The target is the bacterial flagellar protein FliT.

Target sequence: MSSSLKESLSRLAACYNLYADRLVSWISSVESAKDIDKVISSLSELETEFIDKAKMLGEEVEAKRIEIRKNEEKNIKLYDAVISVGAEQEFNEASSAVHQVAALRVSALREMEKIKEKIRLEILKNNSARTLNKKYNRNERKGRRVDGKI

Starting minibinder sequence: MDKLKELIEKLKNDEDIEEKIDEKRKYFSKGYSYDEYTDYFFDLIKLVIESSAIQKKILKLMKELKKEI

Co-folded model of the target and the binder:
Amino acid sequence: MSSSLKESLSRLAACYNLYADRLVSWISSVESAKDIDKVISSLSELETEFIDKAKMLGEEVEAKRIEIRKNEEKNIKLYDAVISVGAEQEFNEASSAVHQVAALRVSALREMEKIKEKIRLEILKNNSARTLNKKYNRNERKGRRVDGKI
Amino acid sequence: MDKLKELIEKLKNDEDIEEKIDEKRKYFSKGYSYDEYTDYFFDLIKLVIESSAIQKKILKLMKELKKEI
Repeated sequence: MSSSLKESLSRLAACYNLYADRLVSWISSVESAKDIDKVISSLSELETEFIDKAKMLGEEVEAKRIEIRKNEEKNIKLYDAVISVGAEQEFNEASSAVHQVAALRVSALREMEKIKEKIRLEILKNNSARTLNKKYNRNERKGRRVDGKI
Repeated sequence: MDKLKELIEKLKNDEDIEEKIDEKRKYFSKGYSYDEYTDYFFDLIKLVIESSAIQKKILKLMKELKKEI
């Protein structure tokens, strides 16, 4: 399949816009989530799908920029390549989508802190239950079996 | 949990993702020329992808810790 710089930028924008929409939905779901495992798994799946596709599309844009350079025998910057093929709108859309994702990453990090805290509290609850049971069982055996001292 | 805390702090501190994102936005919003903006395009993509990879490692560790509870 042959794709132009214009098409590559459009696909990159679509990839980042889709990820942004799904990330917003994920962020909204964290506060009310009752099943932490589902919250963790859904973001992990989203990141797996996104990373490979985003990397491939970024490399494709770079490859298409380089192809334009060959035609002009110059080391052309992305700006010059975008202008030369009339892809200003596509570039602006891609740039906005990438910028939106970068901003949403910060918000997602804050939500991950909340998940970390939920896990920490579960660990503390489990450890407290074990400690109490151990203390209770030890006291019962000592008082019943050893010698009945105070 | 200490490993999880360390990875989250690493993500926050290694490159200060919020500050790096704000720096790239700052160049864009100051009305810098279109060519200056395009110079930062690939840098911002790299930042996003790198942060996604770190988040994925954090999520994997969270999953492992949950299993051991």

Every structure and binding outcome here is predicted, and none has been measured.

The first variant combines I8→V, L11→H, D35→Y and K63→T, and ranks far lower than the starting design. In the binder's helix 1, I8 and L11 have no lasting target contact; in helix 2, D35 grazes target Y79 and K63 rests on target I40. The variant cannot be placed reliably on FliT, so the cause is unclear. The starting design remains the template, the best design so far and the one to be edited.

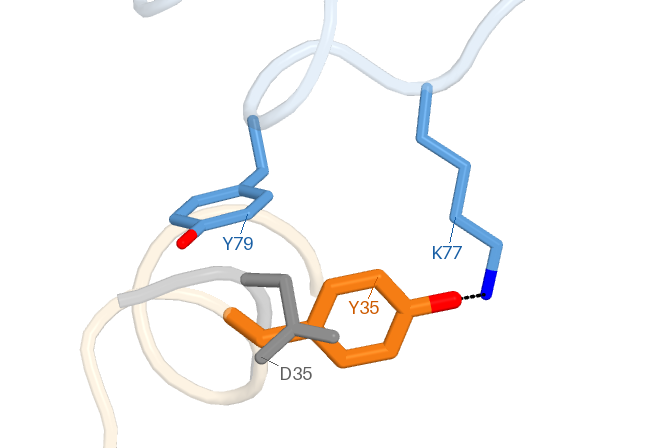
D35→Y beside target K77 and Y79, with the old side chain gray, the new one orange and target residues blue. Each close-up shows one of several predicted models, with close polar atoms joined by dashes; a bond that most other predictions lack is treated as absent in the text.

I69→F, at the binder's C-terminus, is computed to be unfavorable. The isoleucine lies against target E122 and I123, whereas the phenylalanine keeps only I123. A flat ring may fit this spot less well than a compact branched side chain.

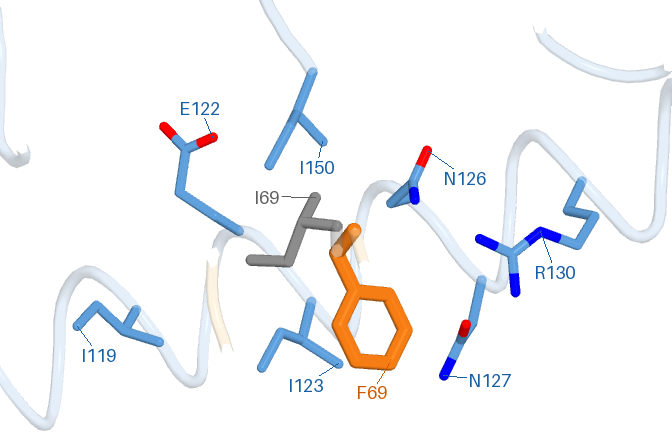
I69→F with target residues including I119, E122, I123 and N126.

With K56→S in helix 2, the design ranks lower. The lysine only brushes target E47 and I51, and the serine is similarly loose beside target S44, E47 and T48. Elsewhere, binder V48 loses target V101, binder I58 loses target M112, and salt bridges shift along helix 1. These indirect changes may matter more than the local one.

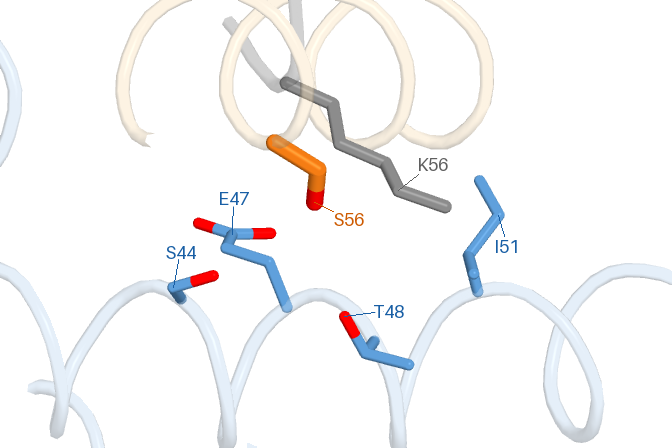
K56→S near target S44, E47, T48 and I51.

E9→F in helix 1 leaves the ranking about the same. Neither side chain makes lasting contact with FliT, so the added hydrophobic surface apparently has nothing on the target to cover. The template keeps E9.

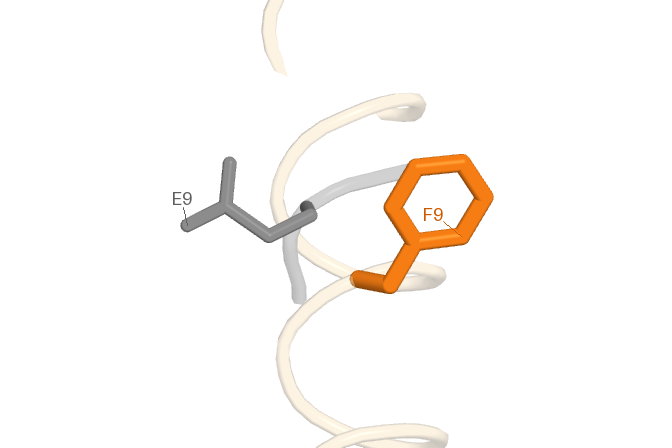
E9→F, with the old binder overlaid on the new pose and no target residue close enough to draw.

The helix 2 substitution I45→M is computed to be unfavorable. Methionine keeps the isoleucine's contact with target V98 and also reaches target L12, so the contacts do not explain the decline. One possibility is the cost of holding a more flexible side chain still.

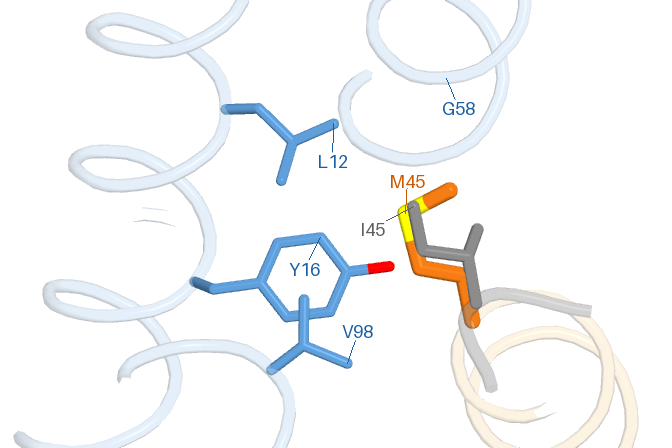
I45→M among target L12, Y16, G58 and V98.

Reversing a charge in helix 1 with E15→R gives a variant that ranks higher. The glutamate has no consistent partner, while the arginine forms a salt bridge with target E113. Binder L4 also gains target R120 and binder I45 gains target L12, although the bridge from binder E18 to target R110 is lost. Placing a positive charge near an acidic target residue probably helps seat helix 1. This variant becomes the template.

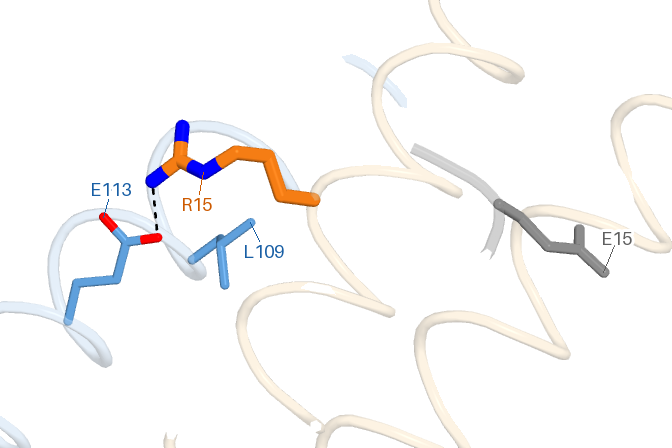
E15→R beside target L109 and E113, with the old binder overlaid on the new pose.

Q55→F in helix 2 ranks lower than the new template. The glutamine hydrogen-bonds to target R105 and leans on target M112. The ring gives up that bond and spreads across target L43, E47, R105, A108, L109 and M112. Meanwhile binder L7, D14 and E18 lose their respective contacts with target K116, L109 and R105. In this background, the wider hydrophobic contact may not repay the lost bond and the disturbance to helix 1.

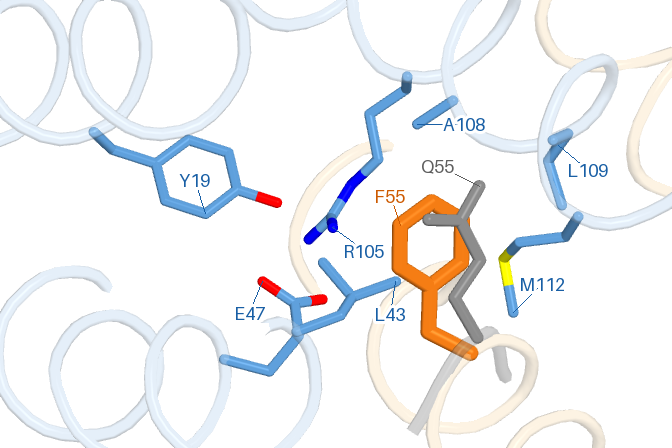
Q55→F with target residues including L43, E47, R105, L109 and M112.

K66→R, late in helix 2, is computed to be roughly neutral. The lysine already meets target I119 and pairs with target E122. Arginine keeps both, touches target I36 and adds a salt bridge to target D37. The extra pairing brings no clear predicted benefit, perhaps because charged groups must shed water to pair, and the template is unchanged.

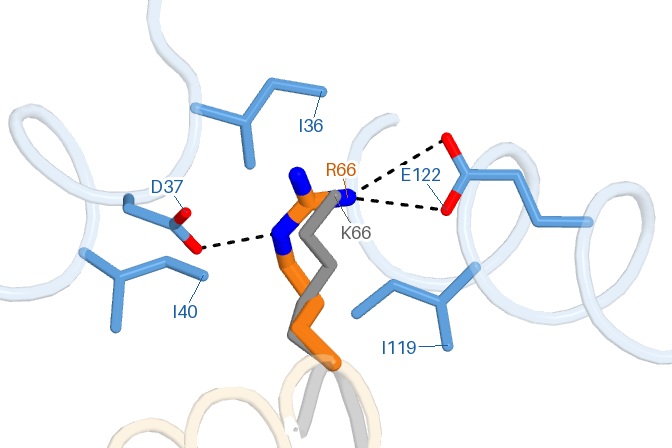
K66→R among target I36, D37, I40, I119 and E122.

A variant with I21→M in helix 1 ranks about level with the template. Both side chains sit against target A102, suggesting that either nonpolar shape can cover this small residue. I21 is retained.

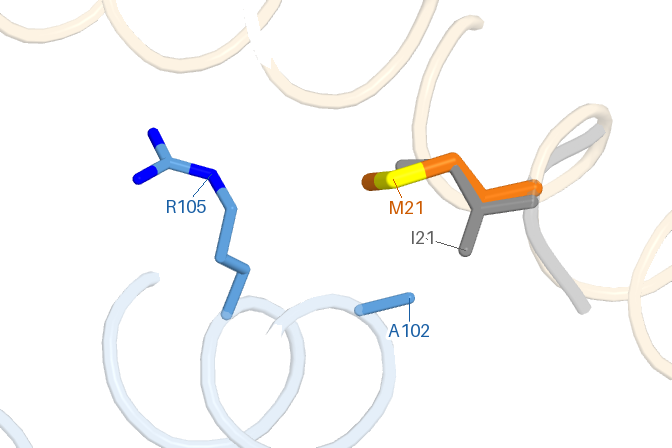
I21→M next to target A102 and R105.

Together, R15→Y, F41→M, I45→F and S52→G are computed to be strongly unfavorable. Tyrosine forfeits the salt bridge to target E113. In helix 2, F41 fits among target L78, F91, A94 and S95, and methionine trades L78 and A94 for V98 and H99. The ring at binder position 45 adds target Y16 and A94, but glycine loses the serine's hydrogen bond to target E47 and its close fit against target F50 and I51. Glycine also tends to destabilize helices. Any of these changes could contribute.

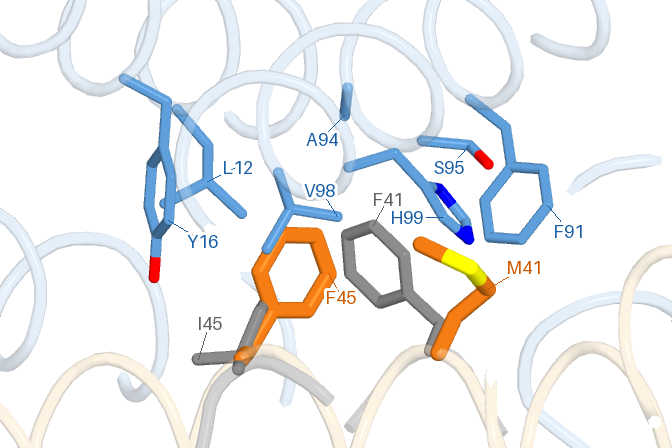
F41→M and I45→F with target L12, Y16, F91, A94, S95, V98 and H99.

D35→F, early in helix 2, makes little difference to the ranking. In this template the aspartate already lies against target Y79, and phenylalanine does the same without finding another partner. Pairing aromatic rings here seems to offer no advantage, and D35 stays.

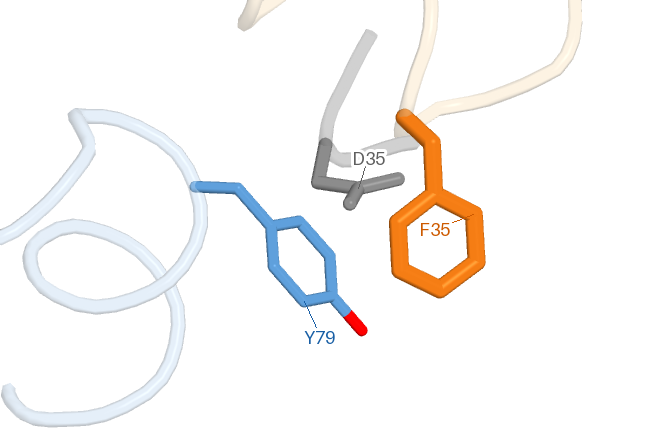
D35→F alongside target Y79.

The variant carrying L4→V, R25→Y, F41→D and Q55→N ranks far lower. In the template, L4 meets target R120 and I123, R25 lies along target H99, A102 and A103, and Q55 bonds to target R105. No dependable pose emerges for the variant. A charged aspartate in the largely hydrophobic site that F41 fills, beside target L78 and F91, is a plausible cause, though it is not tested alone.

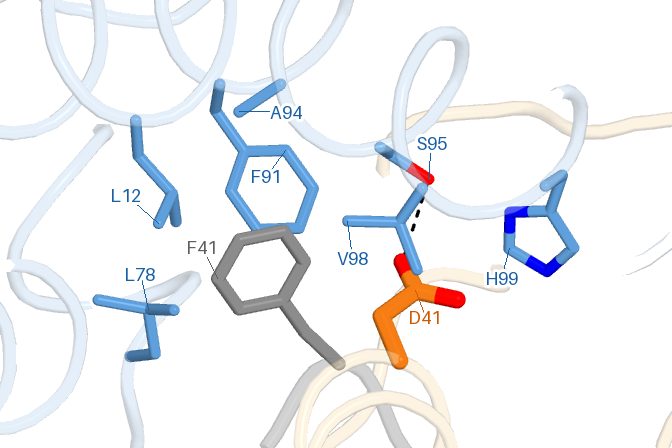
F41→D with target residues including L78, F91, A94 and S95.

Combining D39→Q, L44→M, A53→M and L59→R, all in helix 2, is computed to be very unfavorable. The template's D39 pairs with target K77, its L44 covers target V98 and H99, and its A53 skims target I51. Its L59 nestles among target I40, L43, S44 and M112. The variant's placement is too uncertain to give new contacts. Arginine would be a poor match for the mostly nonpolar surroundings of position 59, and glutamine cannot form the salt bridge, but their effects cannot be separated from the rest.

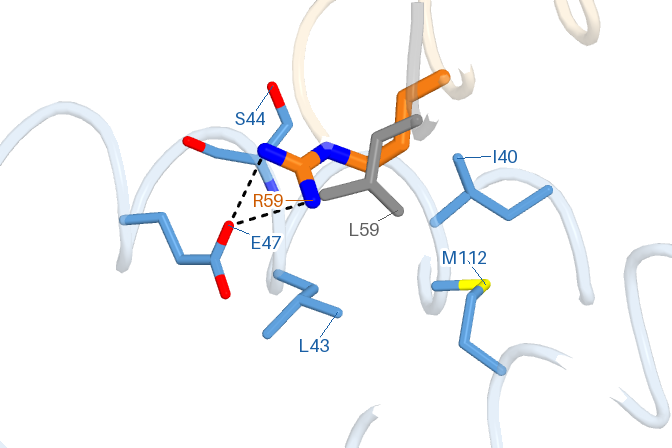
L59→R among target I40, L43, S44, E47 and M112.

With L7→R, Y34→W, D39→E and L65→Y, the design ranks much lower. Tryptophan keeps the tyrosine's contacts with target Y79 and F91 and adds N92. The other substituted positions all disengage: 7 from target K116, 39 from target K77 and 65 from target I119. The bridge from binder R15 to target E113 goes too. The decline may reflect these scattered losses; keeping the negative charge at position 39 does not preserve its salt bridge here.

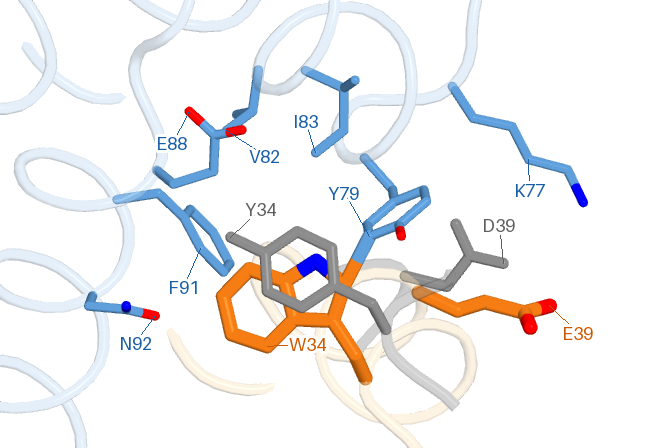
Y34→W and D39→E with target residues including K77, Y79, F91 and N92.

The set M1→Q, T38→M, V48→Y and M62→W is computed to be highly unfavorable. The template's N-terminal M1 has no regular partner, but the others are well enclosed: T38 by target L78, Y79 and F91, V48 by target F50 and A102, and M62 by target I40, M112, I115, K116 and I119. Each of those three grows larger, so crowding is a reasonable guess, though there is no trustworthy pose to confirm it.

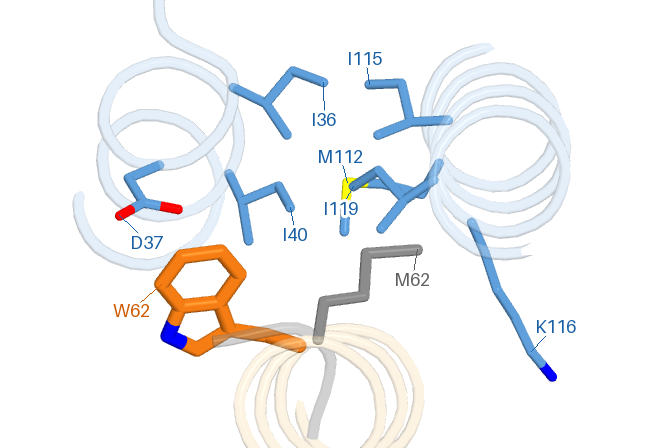
M62→W with target residues including I40, M112, I115, K116 and I119.

A variant combining F42→Q, V48→I, Q55→F and K66→R, all in helix 2, is computed to be favorable. At position 42, glutamine gives up the ring's contact with target V61, keeps target L78 and hydrogen-bonds to target E62, giving that acid a polar partner. Isoleucine, one carbon larger than valine, keeps target F50 and A102 and extends to Y16 and V101. F55 exchanges the glutamine's hydrogen bond for contact with target E47, R105, A108, L109 and M112, and R66 again bridges to target D37 and E122.

Alone, Q55→F ranks lower and K66→R is neutral, so the gain presumably involves position 42, position 48 or their interplay with the others. Here F55 also coexists with the target contacts of binder L7 and D14, which its solo variant loses. All four substitutions join R15 in the template.

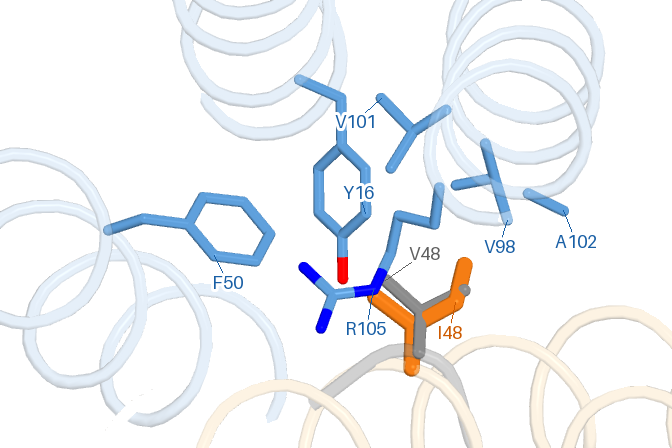
V48→I among target Y16, F50, V98, V101, A102 and R105.

Against that template, L11→A, Y37→S, I49→P and L59→I together rank far lower. Alanine loses the leucine's contacts with target E113 and K116. Serine only grazes target F91, where tyrosine covers F91, S95 and H99 and hydrogen-bonds to S95. Proline keeps target K55 but loses I51 and A54, and may distort helix 2. Isoleucine at position 59 holds target L43 and S44 but loses I40 and M112. The combined thinning of the interface probably accounts for the drop.

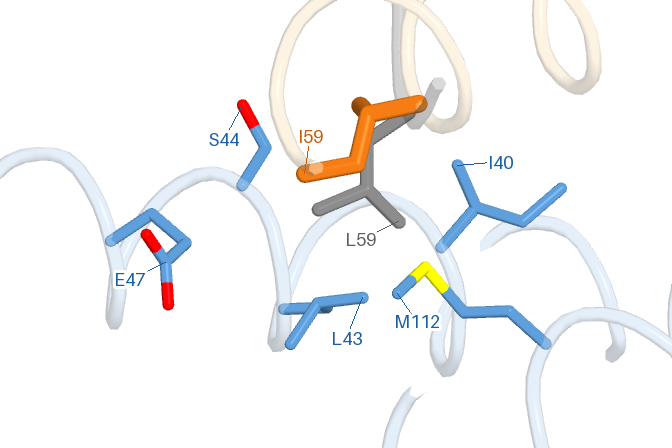
L59→I among target I40, L43, S44, E47 and M112.

S52→A in helix 2 is computed to be about neutral. Alanine preserves the serine's fit against target F50 and I51 but cannot hydrogen-bond to target E47. That bond appears dispensable, or its loss may be offset by alanine's preference for helices. The template keeps S52.

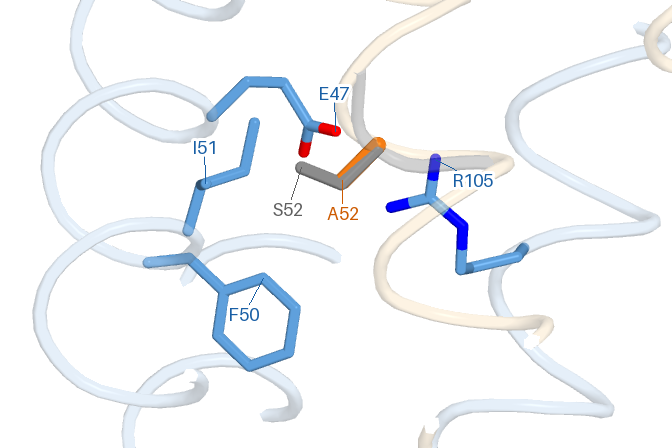
S52→A near target E47, F50, I51 and R105.

The best design overall carries E15→R, F42→Q, V48→I, Q55→F and K66→R. It ranks far higher than the starting design, and its interface is predicted with confidence.

Final sequence: MDKLKELIEKLKNDRDIEEKIDEKRKYFSKGYSYDEYTDYFQDLIKLIIESSAIFKKILKLMKELRKEI

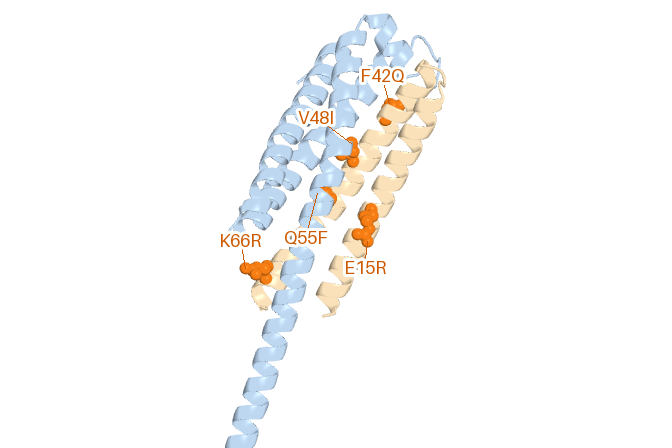
The whole final complex, with FliT pale blue, the binder pale orange and side chains that differ from the start as orange spheres.

Against FliT, the predictions favor a long helix presenting closely fitted hydrophobic side chains. Binder F41 sits by target L78 and F91, binder I45 by target L12 and V98, and binder I48 by target Y16 and F50. Further along, binder I49 covers target I51 and A54, while binder L59 and M62 share target I40 and M112. Isoleucine is preferred to methionine at binder position 45 and to phenylalanine at 69. Evidence for the other residues in this stripe comes from modelled contacts and combined substitutions, so it is less specific.

Around the stripe, the predictions favor polar partners for the target's charges, most clearly arginine at binder position 15 opposite target E113. The best design also pairs binder D39 with target K77, binder Q42 with target E62 and binder Y37 with target S95, and lysine ranks above serine at binder position 56. F55 is supported only in company with Q42, I48 and R66, so these are best kept together. Binder positions 9, 21, 35 and 52 tolerate the single substitutions tried, without gain.

The combined variants argue, with less certainty about individual causes, against charges at binder positions 41 and 59, much bulkier residues at 38, 48 and 62, and proline or glycine within helix 2. Added contacts alone do not reliably improve predicted binding, so each substitution needs to be judged by what happens along both helices.